# Fitting a minibinder to an ABC transporter related protein

A surface that mixes oily and charged side chains poses a double problem: a binder must cover the nonpolar parts snugly while leaving each nearby charge either a partner or access to water. Our target, an ABC transporter related protein from Frankiaceae, has such a site, with valine- and leucine-rich strands among helices and loops that carry glutamate, aspartate and arginine.

The target sequence is: MTHGANPRAGEVRLVGLTHHLPGAPGAALVGVDLSVAAGQSLALVGPVGAGKTTVLRLVAGLETPTDGHALVDGVDVAGLSVARRPVAAVFGRYGLFPFLDVAANVAFGLRGGAPELRGRAPATPAGQAGTSRRVREALELVRMGDYARRRPPQLSAAHQQRVAIARALVRRPKVLVLDEPLGTLDDEGLRVRLAEDLRVLHRQVGVTLLYATRSAGEASAVADRVAVLAEGRLVLEARPADDAVARSDGAEDHTDAVSTGDALLTEDDGTDAGAPAA

The starting minibinder has 69 residues, with two helices joined by a loop: MSLRAYRATLRELRIFRRALRAYEASVSGNGSEASPNLRIKDEKSYRILKKTARAYLKEFLEKLRKSLR

The two are predicted to dock like this:
């Protein structure tokens, strides 16, 4: 079930999305079609060079596609001014400023808005009150309201992630896109745990989420739906019913890592017991 | 590799396997229809997904092997 009552969430639709990068020998994206319902999460998984970042940049309205459309609530994002873009995007790791407290880190997200607002301190008491309310609201969305005066070194990795998400949400976007946000962490267990924590947080916040990663484990952990992008093409999409079936079938599947590997390499049907999902 | 990472990765690889097998059954002429829940659009997507899944599996097994040392 989607978060149908979340007024900030927007549907994302990619329609024949095709893009050529200048100087590249071939298309970066080849006719990508994808729908993400308002409030839903989707992980876009694929190897380096698959086109994941290009998809997210096009959804964010940072580039104009060669052909096709990226739509948020039916509105083509390429036609919107910077101030009207409904997408907050994080490319690369979260990165909180350790010398700023939580509230100041979140407020910094307002500096990443329209160019006219970037670097501008509120000049009036009304502007300061508006900024403070936005920061408080964003922190409440991620359940970090009591931590406003803490600084990042005082926070767990999970709390730092929540603050980074609040910073991205402070401008009230309809869609949040995260491009390899955990890619610089070398501890796979921590990456999957943070992806699981983000999944829980997303259910609380209800914003539409697109999460790009090359890690299959991260993808499985973070989102309700997974799509595979490779060579600029969407080569696998699990529909919502597919996600439900995939999430529920682990108890009966006795395939372990060796049996799964034999099936993928030899195309056996995998007869050994595996580790079922809970 | 942590147990958490192991389980999450294996779950996803199993989904890839199921999708590939459903496609293979659909094109073999056995009367089976492609799974409506795990869609591979065409033969090109199938070949690309198969190559991609094998690469992910190779990476997973190497990480698992290193964890056992």
């Amino acid at each position: 079930m989607t978060h149908g009552a979340n007024p900030r969430a927007g549907e994302v639709r990619l329609v024949g999305l095709t893009h050529h990068l200048p100087g590249a020998p071939g298309a970066a994206l080849v006719g990508v079609d994808l729908s993400v319902a308002a409030g839903q999460s989707l992980a876009l998984v694929g190897p380096v060079g698959a086109g994941k970042t290009t998809v997210l940049r096009l959804v964010a309205g940072l580039e104009t596609p060669t052909d096709g459309h990226a739509l948020v609530d039916g509105v083509d994002v390429a036609g919107l001014s910077v101030a009207r873009r409904p997408v907050a995007a994080v490319f690369g790791r979260y990165g909180l400023f350790p010398f700023l407290d939580v509230a100041a880190n979140v407020a910094f997200g307002l500096r990443g808005g329209a160019p006219e607002l970037r670097g501008r301190a509120p000049a009036t008491p009304a502007g300061q009150a508006g900024t403070s309310r936005r920061v408080r609201e964003a922190l409440e969305l991620v359940r970090m309201g009591d931590y406003a005066r803490r600084r990042p070194p005082q926070l767990s990795a999970a709390h730092q992630q929540r603050v980074a998400i609040a910073r991205a949400l402070v401008r009230r976007p309809k869609v949040l896109v995260l491009d390899e946000p955990l890619g610089t962490l070398d501890d796979e267990g921590l990456r999957v745990r943070l992806a699981e924590d983000l999944r829980v947080l997303h259910r609380q916040v209800g914003v539409t989420l697109l999460y790009a990663t090359r890690s299959a484990g991260e993808a499985s952990a973070v989102a309700d739906r997974v799509a595979v992008l490779a060579e600029g093409r969407l080569v696998l999409e699990a529909r919502p019913a597919d996600d439900a079936v995939a999430r529920s079938d682990g108890a009966e599947d006795h395939t372990d890592a060796v049996s799964t590997g034999d099936a993928l390499l030899t195309e056996d049907d995998g007869t050994d017991a595996g580790a079922p999902a809970a | 590799m942590s147990l958490r990472a192991y389980r999450a990765t294996l779950r996803e690889l199993r989904i890839f396997r199921r999708a590939l097998r459903a496609y293979e059954a659909s094109v073999s002429g056995n009367g089976s229809e492609a799974s409506p829940n795990l869609r591979i659009k065409d033969e090109k997507s199938y070949r690309i997904l198969k190559k991609t899944a094998r690469a992910y599996l190779k990476e997973f097994l190497e990480k698992l092997r290193k964890s056992l040392r």

Each variant is made from the best design so far, called the baseline. All structures and outcomes here are computational predictions, not measurements.

## Met1Ser, Leu13Glu and Phe16Trp

The binder's Met1 has no settled contact. In its first helix, Leu13 grazes target Thr260 and Leu264, and Phe16 rests on target Val228 and Leu236. Is the interaction likely to be reinforced by Met1Ser, Leu13Glu and Phe16Trp?

No, it is predicted to be severely undermined, and the starting design stays. The variant has no reliable placement, so its contacts are unknown. A larger ring may crowd the strands, or glutamate may sit poorly beside a target leucine.

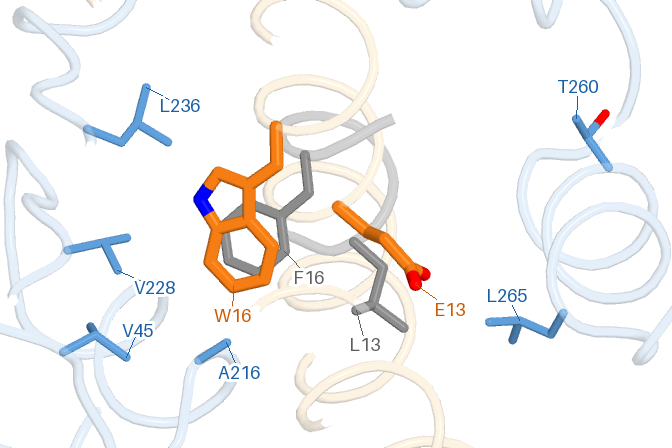
Phe16Trp and Leu13Glu, with old side chains in gray, new ones in orange, and target residues including Val228, Leu236 and Thr260 in blue. Each close-up shows one of several predicted models, with close polar atoms joined by dashes; the discussion ignores those that don't recur across predictions.

## Ala8Asn and Lys63Leu

Binder Ala8 lies against target Gly217. Lys63, in the binder's second helix, forms a salt bridge with target Glu188 but sits near the like charge of target Arg191. Do Ala8Asn and Lys63Leu weaken or strengthen the association?

They weaken it greatly in the prediction, leaving no dependable bound structure. Leucine cannot form the salt bridge, which may cost more than relieving the repulsion gains, although asparagine could also contribute.

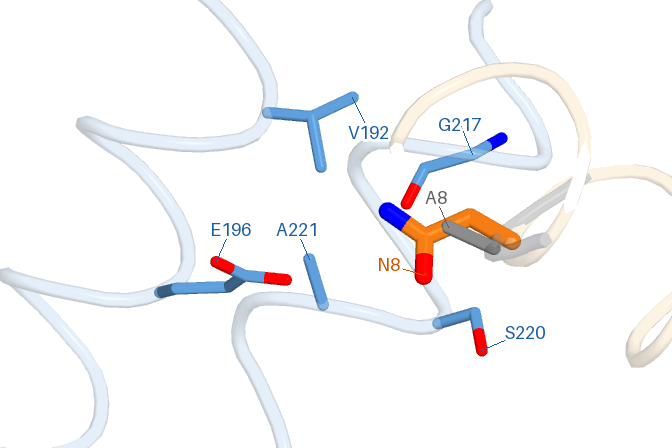
Ala8Asn, laid onto the earlier design's pose, near target Val192, Glu196 and Gly217.

## Leu10Lys, Arg14Lys and Thr52Val

In the binder's first helix, Leu10 touches target Asp256, Ala257 and Thr260, while Arg14 pairs with target Asp253 and hydrogen-bonds to the backbone of target Thr255. In the second, Thr52 brushes target Pro47, Val228 and Ala230. What is the effect of Leu10Lys, Arg14Lys and Thr52Val on binding?

It is favourable: predicted binding improves, and all three changes enter the baseline. Lys10 keeps the contact with target Asp256 and hydrogen-bonds to the backbone of target Asp253. Lys14 only skims target Asp249, and Val52 has the same light contacts as threonine. Elsewhere, binder Ala8 and Arg11 gain target Val192 and Ala246 respectively, while binder Arg17 and Ile48 lose target Ala263 and Ala230.

Lysine plausibly suits the acidic stretch better than leucine, and valine its nonpolar neighbours better than threonine, but no single change can take the credit.

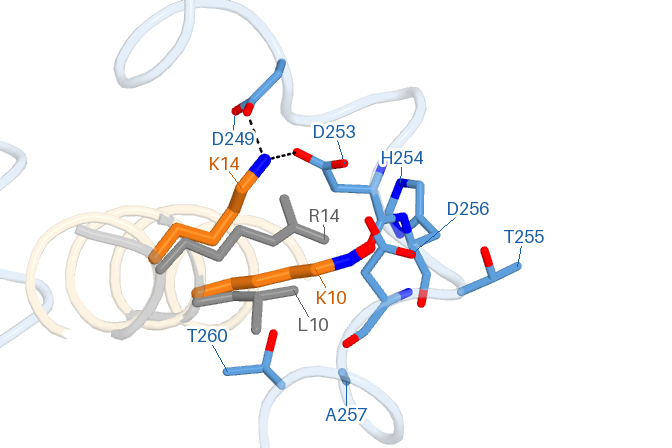
Arg14Lys and Leu10Lys beside target Asp249, Asp253 and Asp256.

## Arg11Lys and Leu49Phe

Binder Arg11, in the first helix, hydrogen-bonds to the backbone of target Ala246. Leu49, in the second, nestles against target Val228, Val235 and Leu236. Are Arg11Lys and Leu49Phe likely to reinforce the interaction?

No, they are expected to undermine it badly, and no credible binding position emerges. The shorter lysine may miss the backbone, or a rigid ring may not fit where leucine does.

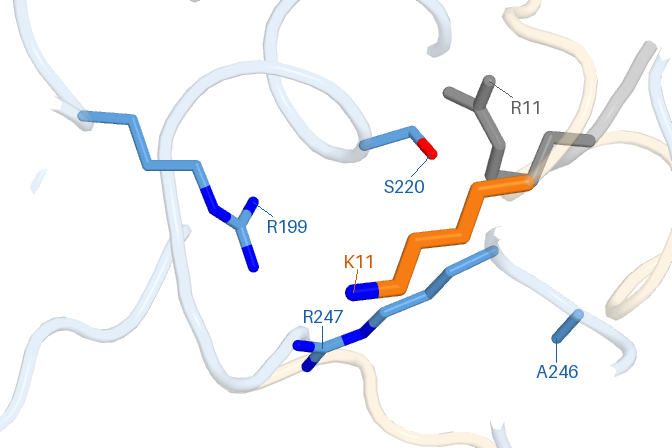
Arg11Lys, laid onto the earlier design's pose, near target Ala246 and Arg247.

## Ala8Tyr, Leu38Ser and Leu57Met

Binder Ala8 now touches target Val192 and Gly217. Leu38, in the binder's loop, meets target Ala238, and Leu57, in its second helix, meets target Gly261 and Leu264. Does a variant with Ala8Tyr, Leu38Ser and Leu57Met weaken or strengthen the association?

It sharply weakens the modelled association, and its placement is uncertain. Three nonpolar contacts are altered together, so tyrosine's bulk, serine's polarity and methionine's flexibility are all possible causes.

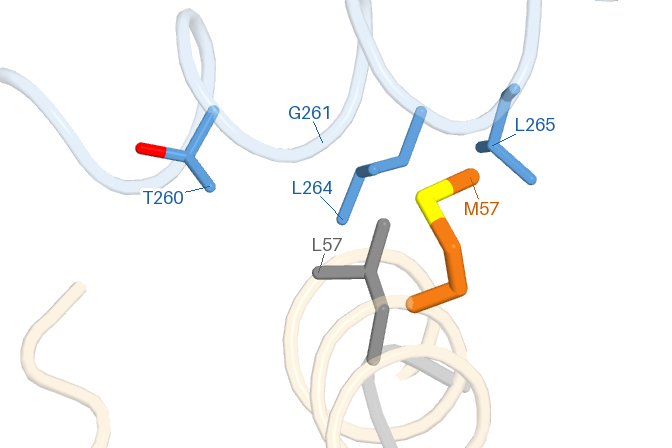
Leu57Met, laid onto the earlier design's pose, beside target Gly261, Leu264 and Leu265.

## Lys44Thr, Tyr56Gln and Phe60Tyr

Along the binder's second helix, Lys44 lies against the like-charged target Arg233, and Phe60 against target Ala257. Tyr56 contacts target Val45, Arg214 and Ala216 and hydrogen-bonds to the target backbone at Gly46 and Arg214. How do Lys44Thr, Tyr56Gln and Phe60Tyr affect binding?

Unfavourably: predicted binding suffers heavily. Thr44 and Tyr60 keep their predecessors' partners, but Gln56 loses both hydrogen bonds and merely grazes target Ala216. Binder Ala8 also loses target Val192, and gains such as a salt bridge from binder Arg54 to target Asp268 do not compensate. The likeliest cause is the loss of Tyr56, whose ring can pack while its hydroxyl reaches the backbone.

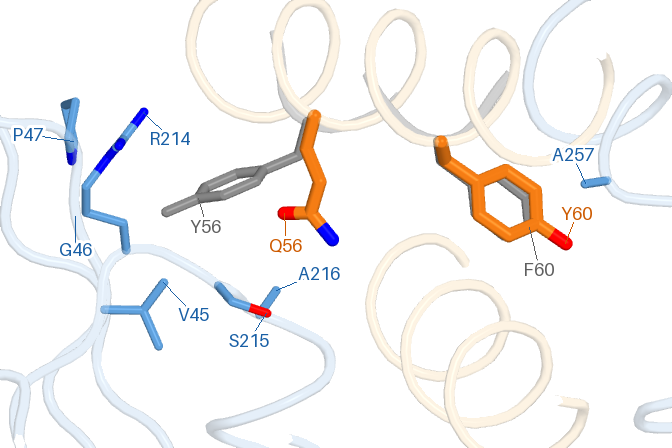
Tyr56Gln and Phe60Tyr with target Gly46, Arg214, Ala216 and Ala257.

## Met1Lys, Leu49Phe and Tyr56Arg

In the baseline, Met1 lightly touches target Glu188, Leu49 covers the nonpolar strands, and Tyr56 bonds to the target backbone. Is the interaction likely to be reinforced by Met1Lys, Leu49Phe and Tyr56Arg?

No, the computed interaction is far poorer, with no trustworthy arrangement of the complex. Arginine at position 56 would bring a positive charge toward target Arg214, and phenylalanine may again be a poor fit.

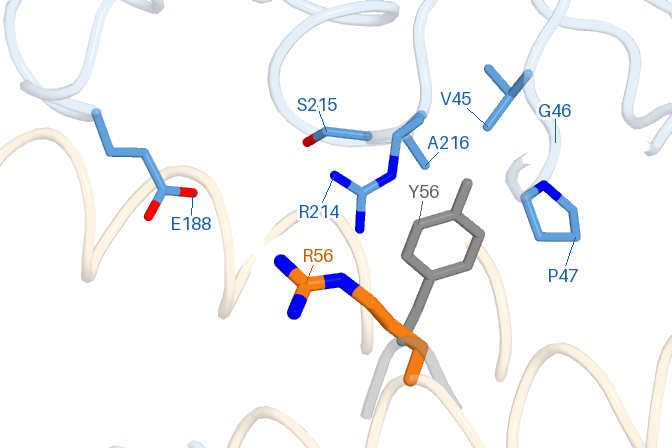
Tyr56Arg among target Val45, Gly46, Arg214 and Ala216.

## Thr9Ser, Arg39Asp and Leu61Ile

Binder Thr9 brushes target Ala216 and Gly217, while binder Leu61 has no regular partner. The loop's Arg39 makes a backbone-to-backbone hydrogen bond with target Glu237, close to target Arg239. Do Thr9Ser, Arg39Asp and Leu61Ile weaken or strengthen the association?

They are predicted to weaken it greatly, and the binder cannot be placed with confidence. Aspartate might be repelled by target Glu237, or the other changes might disturb the binder's helices; the contacts do not settle it.

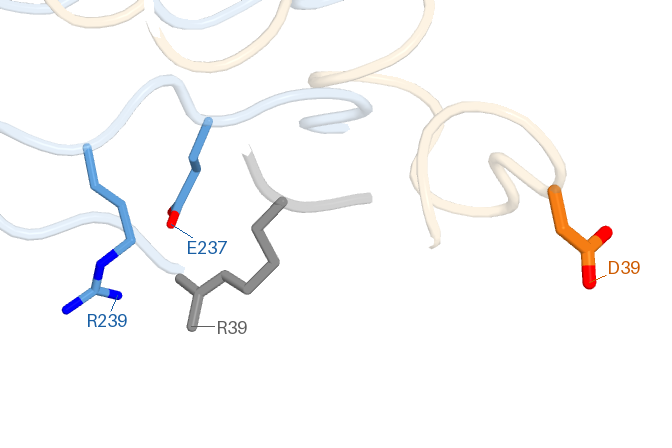
Arg39Asp, laid onto the earlier design's pose, beside target Glu237 and Arg239.

## Arg11Lys, Lys44Phe and Glu59Met

Binder Arg11 holds the backbone of target Ala246, Lys44 adjoins target Arg233, and Glu59, in the second helix, makes no lasting contact. What do Arg11Lys, Lys44Phe and Glu59Met do to binding?

Modelled binding suffers severely, and no convincing complex forms. Arg11Lys is again a suspect, though replacing two charged residues with oily ones could also be costly.

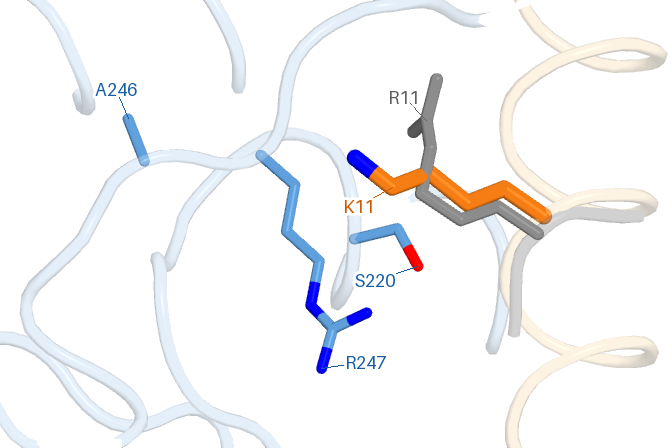
Arg11Lys with target Ser220, Ala246 and Arg247.

## Ala5Ser and Arg7Met

Early in the binder's first helix, Ala5 sits against target Glu188, and Arg7 has no consistent target contact. Are Ala5Ser and Arg7Met likely to reinforce the interaction?

No, they are predicted to undermine it greatly, leaving the binding position unresolved. The contacts do not explain so large a loss. Serine favours helices less than alanine, and the arginine's charge may help at a distance.

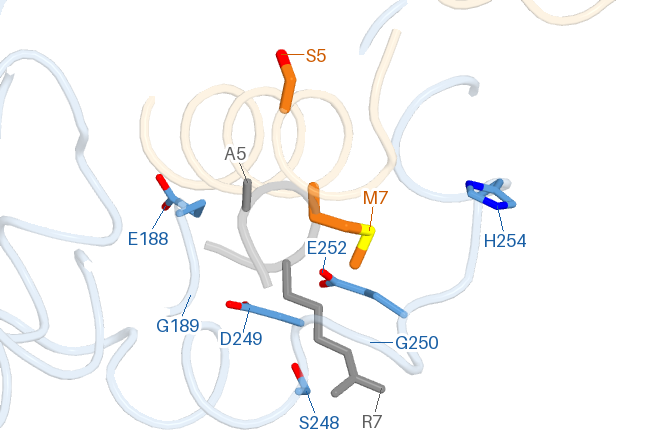
Arg7Met and Ala5Ser with target Glu188, Asp249 and Glu252.

## Leu49Phe and Lys58Arg

Binder Leu49 contacts target Val228, Val235 and Leu236, whereas Lys58, further along the same helix, has no stable partner. Does pairing Leu49Phe with Lys58Arg weaken or strengthen the association?

It weakens the predicted association by a wide margin, with no reliable structure to inspect. Since Lys58Arg is a mild change at a residue without steady contacts, suspicion falls on phenylalanine, whose flat ring may not fit the space that leucine fills.

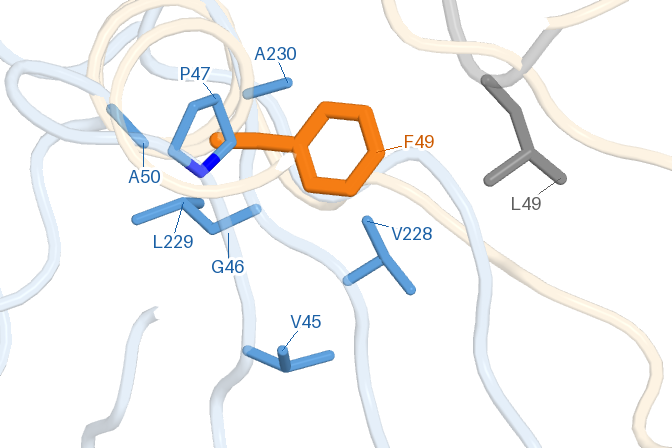
Leu49Phe, laid onto the earlier design's pose, near target Val45, Pro47 and Val228.

## Arg11Lys, Arg54Lys and Leu57Ala

Binder Arg11 bonds to target Ala246. In the second helix, Arg54 pairs with target Glu267 and bonds to the backbone of target Leu264, while Leu57 leans on target Gly261 and Leu264. How does binding respond to Arg11Lys, Arg54Lys and Leu57Ala?

Very unfavourably, by prediction, and the bound arrangement is unclear. Lysine keeps arginine's charge but lacks its reach and broad hydrogen-bonding tip, and alanine removes most of leucine's packing surface. Either kind of loss could matter.

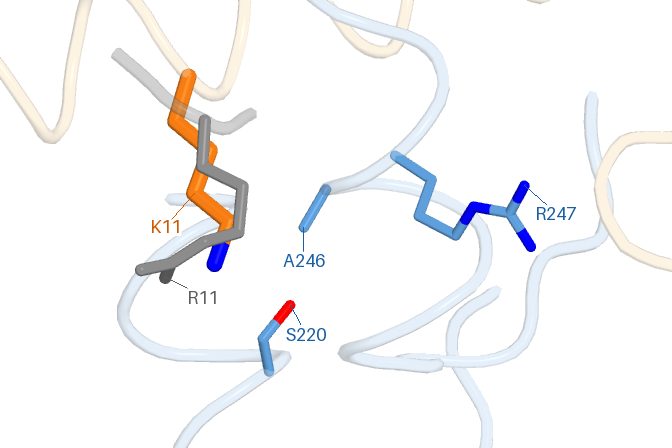
Arg11Lys near target Ser220, Ala246 and Arg247.

## Ala8Leu, Arg39Asn and Ser45Val

Binder Ala8 touches target Val192 and Gly217, Arg39 bonds through its backbone to target Glu237, and Ser45, in the second helix, meets target Val235. Is the interaction likely to be reinforced by Ala8Leu, Arg39Asn and Ser45Val?

No, it is expected to be much weaker, and no dependable placement appears. Branched side chains may crowd positions 8 or 45, or asparagine may reshape the loop.

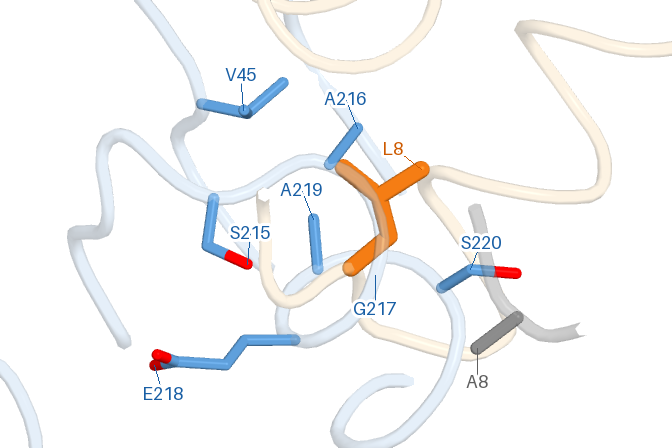
Ala8Leu, laid onto the earlier design's pose, near target Ala216, Gly217 and Ser220.

## Lys14Gln and Ala19Leu

In the binder's first helix, Lys14 just reaches target Asp249, and Ala19 rests on target Leu236. Do Lys14Gln and Ala19Leu weaken or strengthen the association?

They greatly weaken the computed association, leaving no contacts that can be trusted. Leucine may be too large for alanine's place, and glutamine removes a positive charge near an acidic stretch.

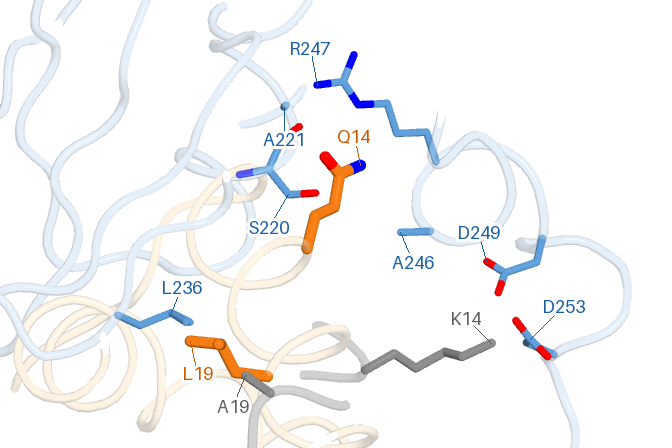
Lys14Gln and Ala19Leu, laid onto the earlier design's pose, with target Leu236, Asp249 and Asp253.

## Ala8Lys and Glu12Met

Binder Ala8 contacts target Val192 and Gly217, and Glu12, one helical turn along, lies on target Ala216 and Ser220. What is the effect of Ala8Lys and Glu12Met on binding?

It is favourable: predicted binding improves, and both changes join the baseline. Lys8 keeps alanine's contacts and adds target Glu196, Ser220 and Ala221, making a salt bridge to the glutamate and a backbone hydrogen bond with the serine, although it also approaches the positive target Arg199. Met12 keeps glutamate's partners and reaches target Val226.

Lysine may succeed by combining a slender, flexible stem with a charged tip, which the asparagine, tyrosine and leucine tried here cannot offer. Methionine probably suits its largely nonpolar surroundings better than glutamate. Their contributions cannot be separated.

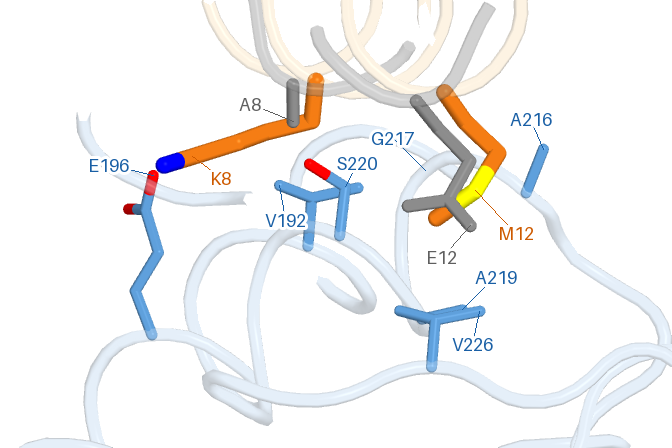
Ala8Lys and Glu12Met with target Val192, Glu196, Ser220 and Val226.

## Arg39Ile and Lys58Arg

Binder Arg39 still bonds through its backbone to target Glu237, near target Arg239, and binder Lys58 has no steady partner. Are Arg39Ile and Lys58Arg likely to reinforce the interaction?

No, it is predicted to stay about as it is, so neither is carried forward. Ile39 keeps the backbone bond and removes the like-charge pairing, while Arg58 finds no partner. The contact at position 39 therefore seems not to require arginine. The tolerance of Lys58Arg also adds to the earlier case against Leu49Phe.

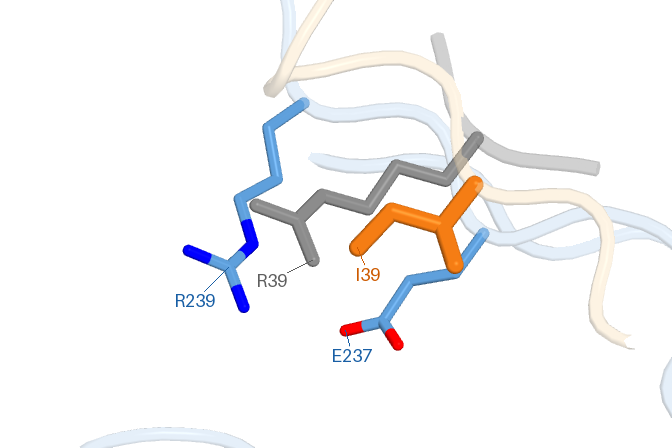
Arg39Ile beside target Glu237 and Arg239.

## The resulting design

The best design carries Ala8Lys, Leu10Lys, Glu12Met, Arg14Lys and Thr52Val. It is predicted to bind far better than the starting design, with a confidently modelled interface.

Its sequence is: MSLRAYRKTKRMLKIFRRALRAYEASVSGNGSEASPNLRIKDEKSYRILKKVARAYLKEFLEKLRKSLR

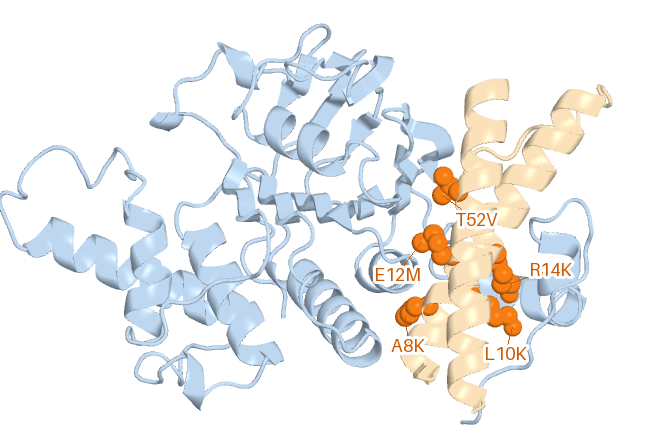
The whole final complex, with the target in pale blue, the binder in pale orange, and side chains that differ from the start as orange spheres.

## What this target wants from a binder

The predictions favour closely fitted nonpolar side chains over the target strands at Val228, Val235 and Leu236, supplied by binder Phe16, Ala19, Ile48 and Leu49. Nearby, they favour tyrosine at binder position 56, bonding to the backbone of target Gly46 and Arg214, and a flexible nonpolar residue at 12 together with lysine at 8.

Around this patch, complementary charges appear useful: binder Arg4 and Lys8 pair with target Glu196, binder Lys51 with target Glu231, and binder Lys63 with target Glu188. Lysines at binder positions 10 and 14 and valine at 52 are favoured as a group. The binder's loop holds on through backbone bonds at 37 and 39, with isoleucine tolerated at the latter.

The predictions argue most clearly against phenylalanine at binder position 49, and repeatedly against replacing Tyr56 or shortening Arg11 to lysine. They also suggest caution about enlarging Phe16 or Ala19 and about removing salt bridges. Every variant combines changes, so each of these lessons remains an inference.